A minibinder against a PadR family transcriptional regulator

The starting design is a helical minibinder of 67 residues that lays its second and third helices against a PadR family transcriptional regulator from Eubacteriales. Every structure and binding outcome here comes from prediction, and none has been measured.

Target sequence: MPKKSMENLTESMLYVLMAFHCRPMCGIEVAAFLDTLTKGRVQMGPATLYTILGKFEKEHYLQEIHVEGRKRTYRITERGELAYAQELERLRTCLADAQRLPPPAIPQPESPVTDPTPTPTHAPA

Starting binder: QETRRERAIRRLEERMRPKIKRDGDEFMEVLRYFIETGLRENPDLSLEAILEKVEARFLRFVARFEQ

Computed backbone of the complex, before any changes:
Amino acid sequence: MPKKSMENLTESMLYVLMAFHCRPMCGIEVAAFLDTLTKGRVQMGPATLYTILGKFEKEHYLQEIHVEGRKRTYRITERGELAYAQELERLRTCLADAQRLPPPAIPQPESPVTDPTPTPTHAPA
Amino acid sequence: QETRRERAIRRLEERMRPKIKRDGDEFMEVLRYFIETGLRENPDLSLEAILEKVEARFLRFVARFEQ
Repeated sequence: MPKKSMENLTESMLYVLMAFHCRPMCGIEVAAFLDTLTKGRVQMGPATLYTILGKFEKEHYLQEIHVEGRKRTYRITERGELAYAQELERLRTCLADAQRLPPPAIPQPESPVTDPTPTPTHAPA
Repeated sequence: QETRRERAIRRLEERMRPKIKRDGDEFMEVLRYFIETGLRENPDLSLEAILEKVEARFLRFVARFEQ
């Protein structure tokens, strides 16, 4: 039975995999890519970013392919692609389930209409 | 000949480089990425409007990432 090393990705983790799904990058390029992709909704700071990169390297979702000075470039691995695809499928399923909900059950007000809560004309003075 | 466009981009890069306090090469690559995507995503804006948007976005990025 294939076993996920991590139960659920956080949103930041998902977006980092999303960036690497497109191409190899270094950390600052990931941050810039995600800022652009999401029109600023996902603004990843260095602490969060580098923690995720280290974790993903340890979990073998990313592999370092080049180092130049401080610039470490990573690529997504087959294991990382699988984790990305599984999380997207989980989210698609959640959305699909939500879209199949019946309309909210708003209790019909106890039909005050059996009367006598008539319109204001009932409450003349 | 893209002389005006190239000149405007170079002037933006030159203006931004002193504002980066750390190793600037990575941030300059980010600036070039923002310029490229700004040009691609805004074909109906003037060059000046695009570069103004890029500059504002880049400065916010640098401030956040250099904290």

Along binder helix 2, E26 and F27 rest on target I28, V30 spans target I28 and A32, and F34 meets A32. Binder Y33 covers target A32, F33 and T36, and binder T37 also touches T36. Binder E29 forms a salt bridge with target K71 while lying near the like charge of the target's own E29.

On binder helix 3, R57 and R64 pair with target D35, and R64 also leans on target Q43. Binder F61 sits over target I28, A31 and A32, and binder F65 reaches target I28, A31, P46 and L49. Each mutant is made from the template, meaning the best design so far, and is compared with it.

Here F27Y, on helix 2, is examined. Predicted binding to the target is diminished by it. Both rings lie against target I28, and elsewhere binder R57 gains a hydrogen bond to target T36. The added hydroxyl may be poorly suited to a nonpolar neighbor, though no lost contact accounts for the drop.

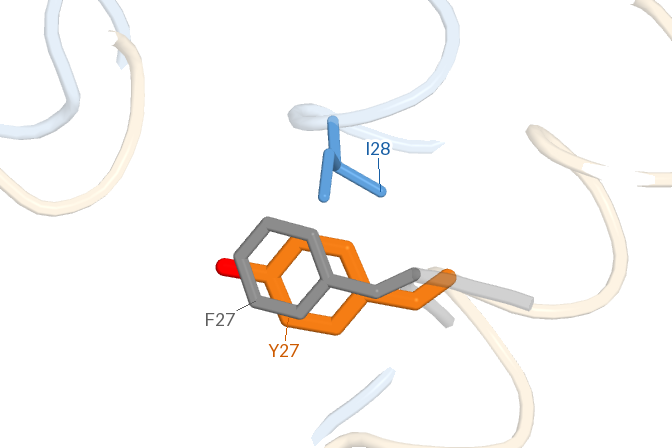
F27Y beside target I28, with the old side chain in gray, the new one in orange and the target in blue. Here and below, any dashes link polar atoms that lie close in one sampled model; the text follows the consensus of the predictions, so the two can differ.

Here's what L51I does to this binder: it lowers predicted affinity. Neither side chain at this helix 3 position keeps in contact with the target, so the interface offers no explanation. Isoleucine branches close to the backbone and may fit the binder's own helix less comfortably than leucine.

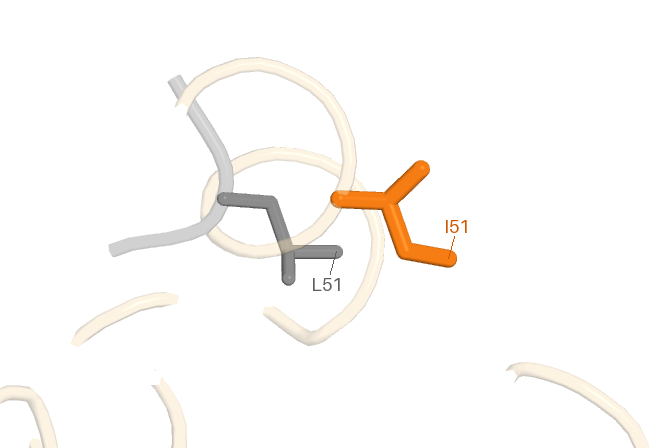
L51I, with no target residue near enough to be drawn.

With R57K on helix 3, predicted binding is up against the template. The arginine's salt bridge with target D35 gives way to a hydrogen bond from lysine to target T36. Both residues are positive, so the gain probably reflects the reach or shape of the side chain. This mutant becomes the template.

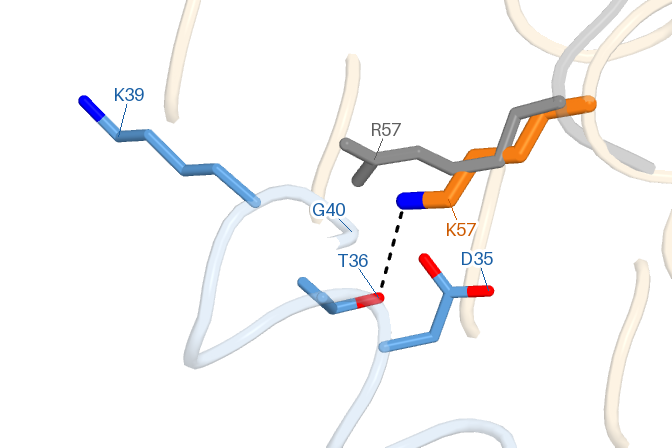
R57K with target D35, T36, K39 and G40.

As for Y33I, on helix 2, the binder is predicted to end up binding worse. Tyrosine covers target A32, F33 and T36, whereas isoleucine makes no lasting contact. D23, in a binder loop, picks up target I28 and a salt bridge with target R70, but that apparently cannot make up for losing the broad ring.

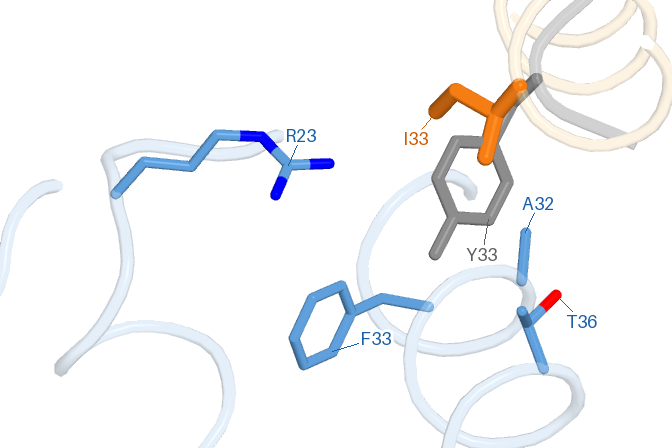
Y33I with target R23, A32, F33 and T36.

The E26K mutant is predicted to engage the target less strongly than the template does. This helix 2 side chain leaves target I28 and lies against target K71 instead. Reversing the charge puts a lysine near target K71 and R70, a positive patch that probably suits glutamate better.

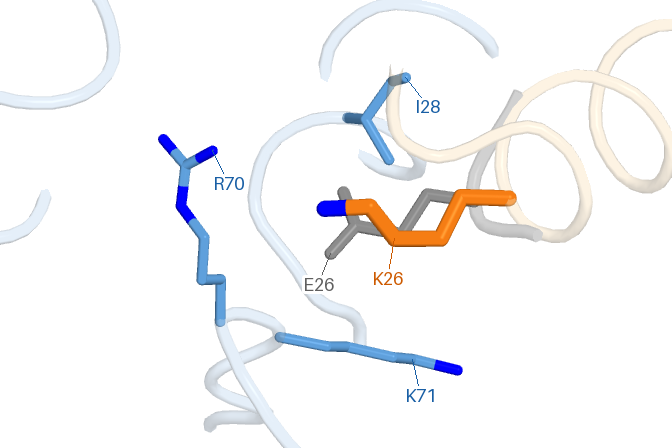
E26K with target I28, R70 and K71.

Here K57Q, on helix 3, is examined. Modelled binding is enhanced by it. Lysine hydrogen bonds to target T36, while glutamine bonds to both D35 and T36, although binder Y33 slips off T36. An amide can donate and accept hydrogen bonds, which may suit an acid and a hydroxyl sitting side by side. Q57 is carried forward.

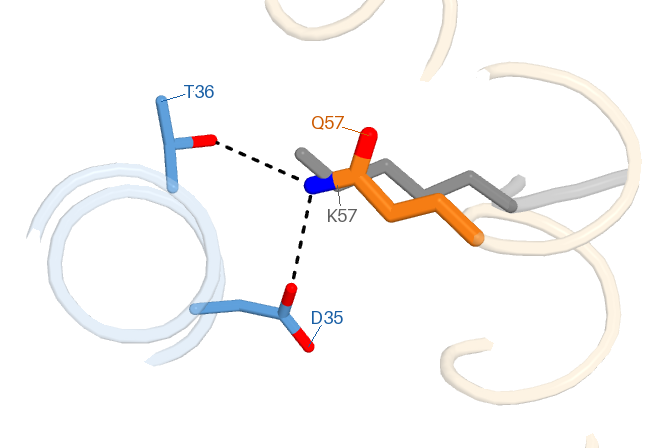
K57Q with target D35 and T36.

Here's what F65M, near the end of helix 3, does to this binder: it raises computed affinity. Methionine keeps the contacts with target A31 and P46 and gives up L49, while neighboring binder R64 gains a hydrogen bond to the backbone of target M44. A flexible nonpolar chain may let this end of the helix settle better than a rigid ring does. The template now carries Q57 and M65.

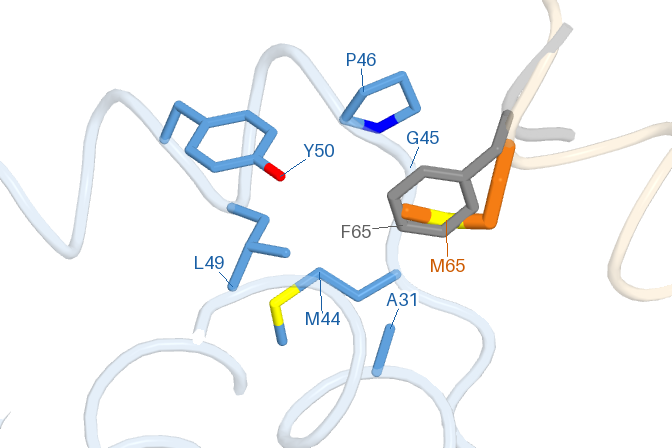
F65M with target A31, M44, G45, P46, L49 and Y50.

With R64Q on helix 3, predicted binding is down against the template. Glutamine keeps the contact with target Q43 and the hydrogen bond to the M44 backbone, and it rests on M44 in place of G45. The salt bridge with target D35 goes, and binder M65 loses target P46. These shifts come together, so the mutant cannot show which one matters.

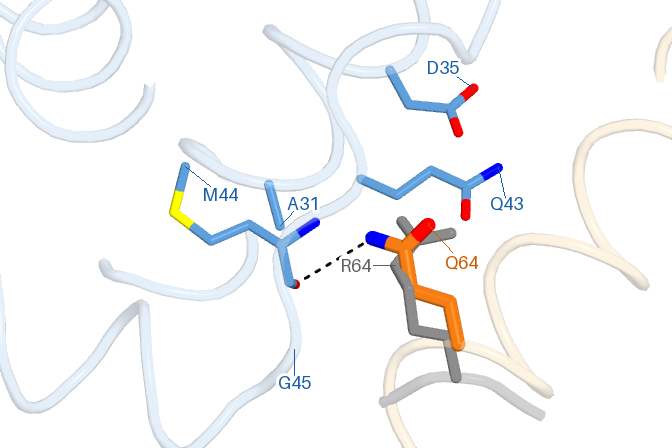
R64Q with target A31, D35, Q43, M44 and G45.

As for T37R, on helix 2, the binder is expected to bind worse. Arginine touches target T36 just as threonine does, so the contacts leave the result unexplained. One possibility is that a long charged chain, finding no salt bridge, is awkward where a small one suffices.

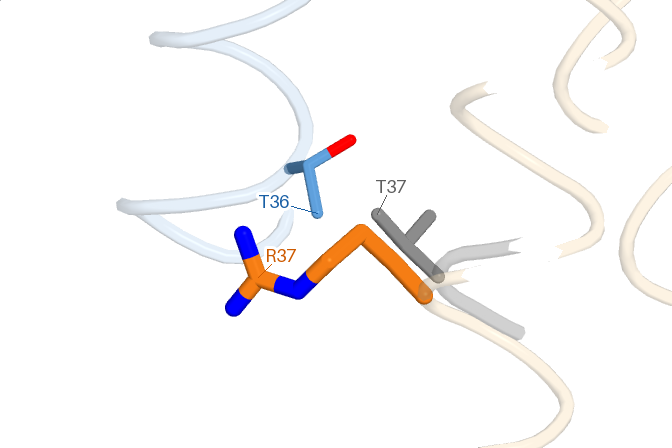
T37R beside target T36.

The R4I mutant is predicted to engage the target about as strongly as the template does. The position lies on helix 1, and neither residue has a persistent target contact, which probably explains why such a different side chain matters so little. The template keeps R4.

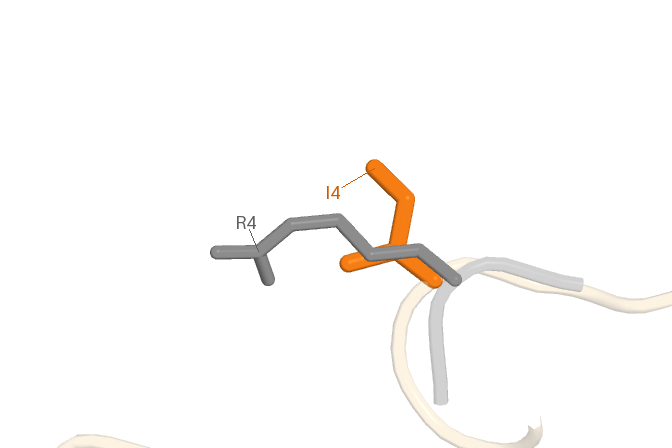
R4I, with no target residue close enough to appear.

Here Y33L, on helix 2, is examined. Predicted binding is diminished by it. In the current template, tyrosine touches target A32, F33 and T36, and leucine holds A32 and T36 but misses F33. Binder V30 also loses target I28, while binder D23 and F34 gain target I28 and T36 respectively. Both aliphatic replacements at position 33 lose F33, suggesting that the reach of the aromatic ring matters.

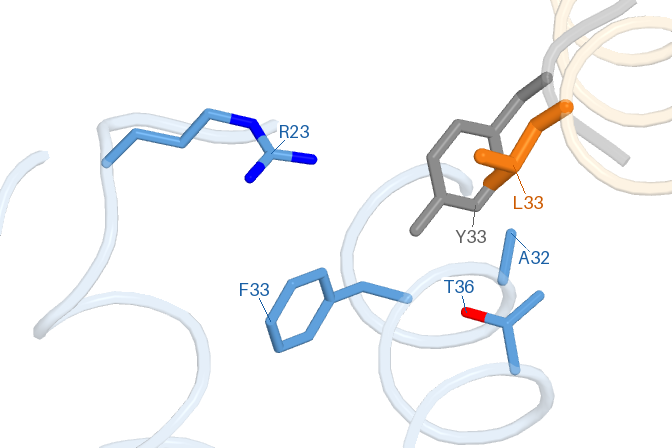
Y33L with target R23, A32, F33 and T36.

Here's what R64N, on helix 3, does to this binder: it leaves predicted affinity about unchanged. Asparagine keeps only the hydrogen bond to the backbone of target M44, giving up the D35 salt bridge and the contacts with Q43 and G45. The salt bridge therefore looks dispensable, and its loss alone is unlikely to explain R64Q. That mutant also parted binder M65 from target P46, which may be the difference. R64 stays in the template.

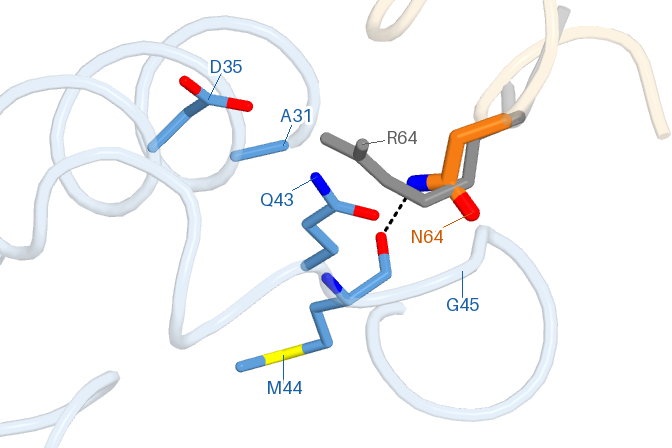
R64N with target A31, D35, Q43, M44 and G45.

With T37L on helix 2, predicted binding is far down against the template. Leucine still meets target T36, binder Y33 gains a hydrogen bond to it, and binder F34 comes to rest on it. Binder D23 also reaches target I28, but binder Q57 loses its hydrogen bond to target D35. The extra bulk may disturb the polar contacts here, though the size of the drop is hard to read from these changes. Together with T37R, it suggests that this position prefers a small residue.

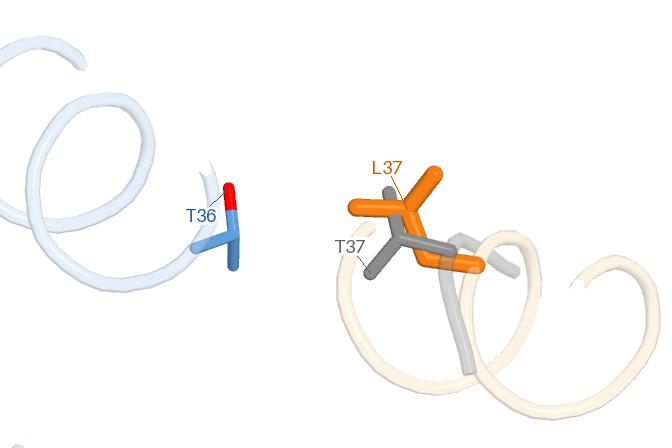
T37L beside target T36.

As for Q57N, on helix 3, the binder ends up with weaker predicted binding. Asparagine carries the same amide on a chain one carbon shorter, and it loses the hydrogen bond to target D35 without finding another partner. Binder E26 and V30 also come off target I28 as binder D23 moves onto it. The amide seems to need glutamine's length to be useful.

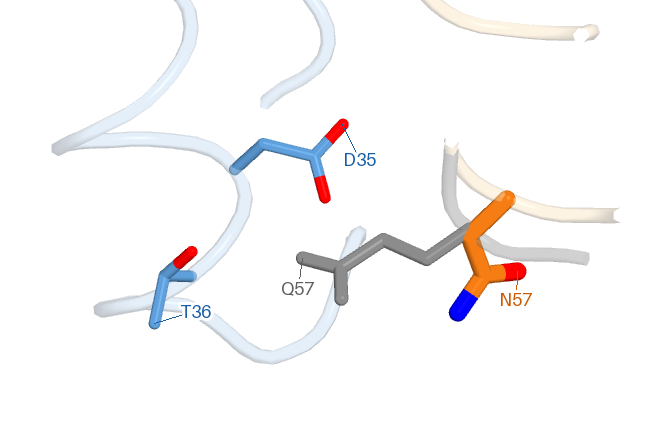
Q57N with target D35 and T36.

The F34W mutant is modelled as engaging the target less strongly than the template does. On helix 2, tryptophan keeps target A32 and adds a contact with D35 and a hydrogen bond to T36. Meanwhile binder V30 loses target I28, and binder Y33 loses target A32 and F33. The larger ring appears to win its own contacts at the expense of its neighbors' packing.

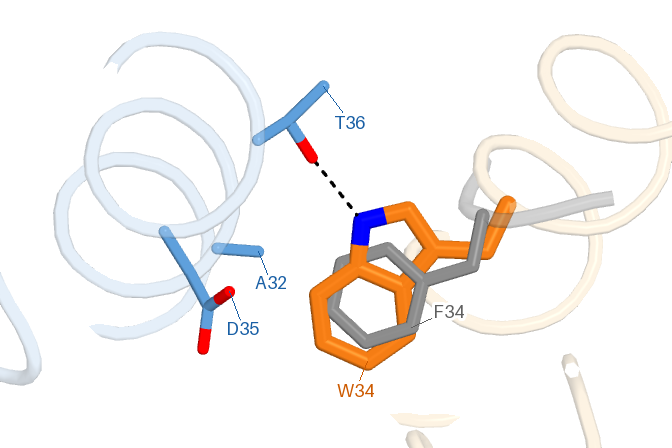
F34W with target A32, D35 and T36.

Here R64P, on helix 3, is examined. Predicted binding is greatly diminished by it. Arginine engages target D35, Q43, M44 and G45, but the proline mutant cannot be placed reliably on the target, so its contacts are unknown. Proline lacks the backbone NH that a helix uses for hydrogen bonding. Since asparagine is tolerated here, a distorted helix is a likelier cause than the lost charge.

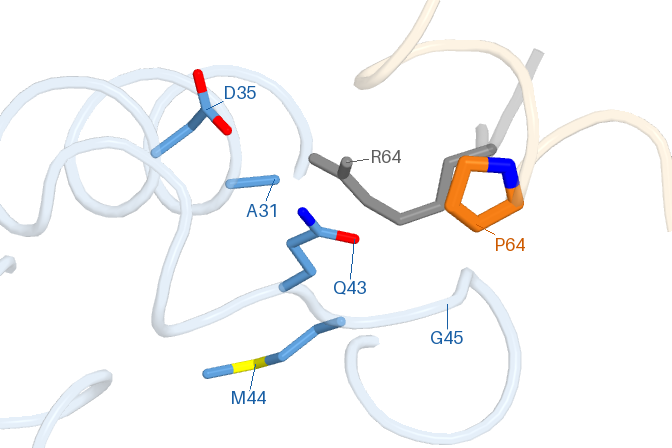
R64P with target A31, D35, Q43, M44 and G45.

Here's what F27I, on helix 2, does to this binder: it lowers expected affinity. Isoleucine lies against target I28 as phenylalanine does, so the contacts do not reveal why. With tyrosine also falling short, the position seems to prefer a plain nonpolar ring.

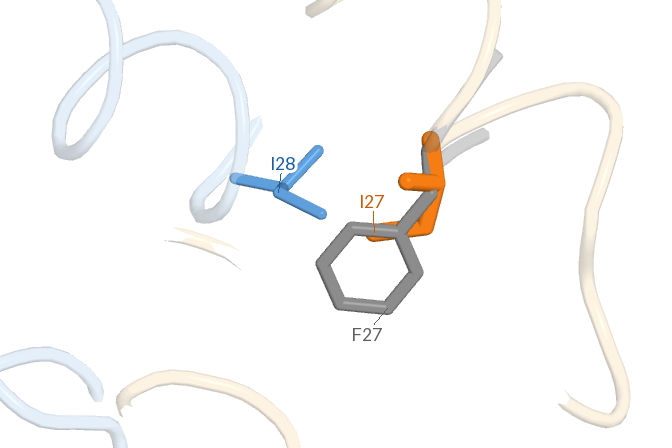
F27I beside target I28.

With Q57K on helix 3, predicted binding is roughly flat against the template. Lysine trades the hydrogen bond to target D35 for one to T36, and binder D23 gains target I28. Glutamine came out ahead of lysine when the binder carried F65, but with M65 they are comparable, so that advantage may depend on the surrounding sequence. The template keeps Q57.

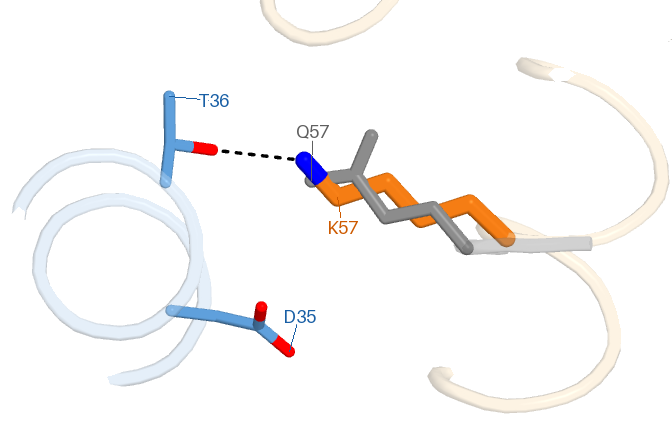
Q57K with target D35 and T36.

The best design overall is the starting binder with R57Q/F65M. Its predicted binding is far better than that of the start, and its interface is modelled with confidence.

Final binder: QETRRERAIRRLEERMRPKIKRDGDEFMEVLRYFIETGLRENPDLSLEAILEKVEAQFLRFVARMEQ

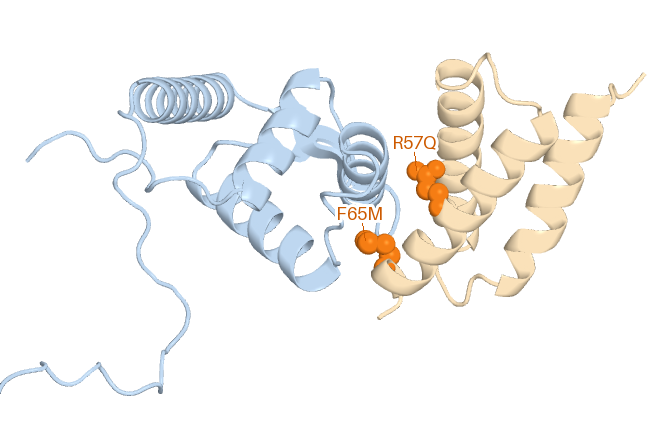
The whole final complex, with the target in pale blue, the binder in pale orange and the side chains changed by R57Q/F65M as orange spheres.

The predictions favor a binder that covers target I28, A31, A32 and F33 with well-fitted, largely nonpolar side chains. On binder helix 2, that means phenylalanine at 27 and 34 and tyrosine at 33, flanked by glutamate at 26 and a small threonine at 37. Binder V30 and F61 also cover this patch, and binder D23 pairs with target R70 in the final model, though none of these was varied.

On binder helix 3, the predictions favor a polar residue at 57 that can hydrogen bond to target D35 or T36, with glutamine preferred and lysine comparable alongside M65. Position 64 takes arginine or asparagine, both bonding to the backbone of target M44, although glutamine shows that this bond alone is not enough. At 65, methionine against target A31 and P46 is favored over phenylalanine.

The binder replacements to avoid, by these predictions, are above all proline at 64 and leucine at 37. Also disfavored are lysine at 26, tyrosine or isoleucine at 27, leucine or isoleucine at 33, tryptophan at 34, arginine at 37, the shorter asparagine at 57 and, away from the interface, isoleucine at 51. On this surface, a side chain's new contacts have to be weighed against what its neighbors lose.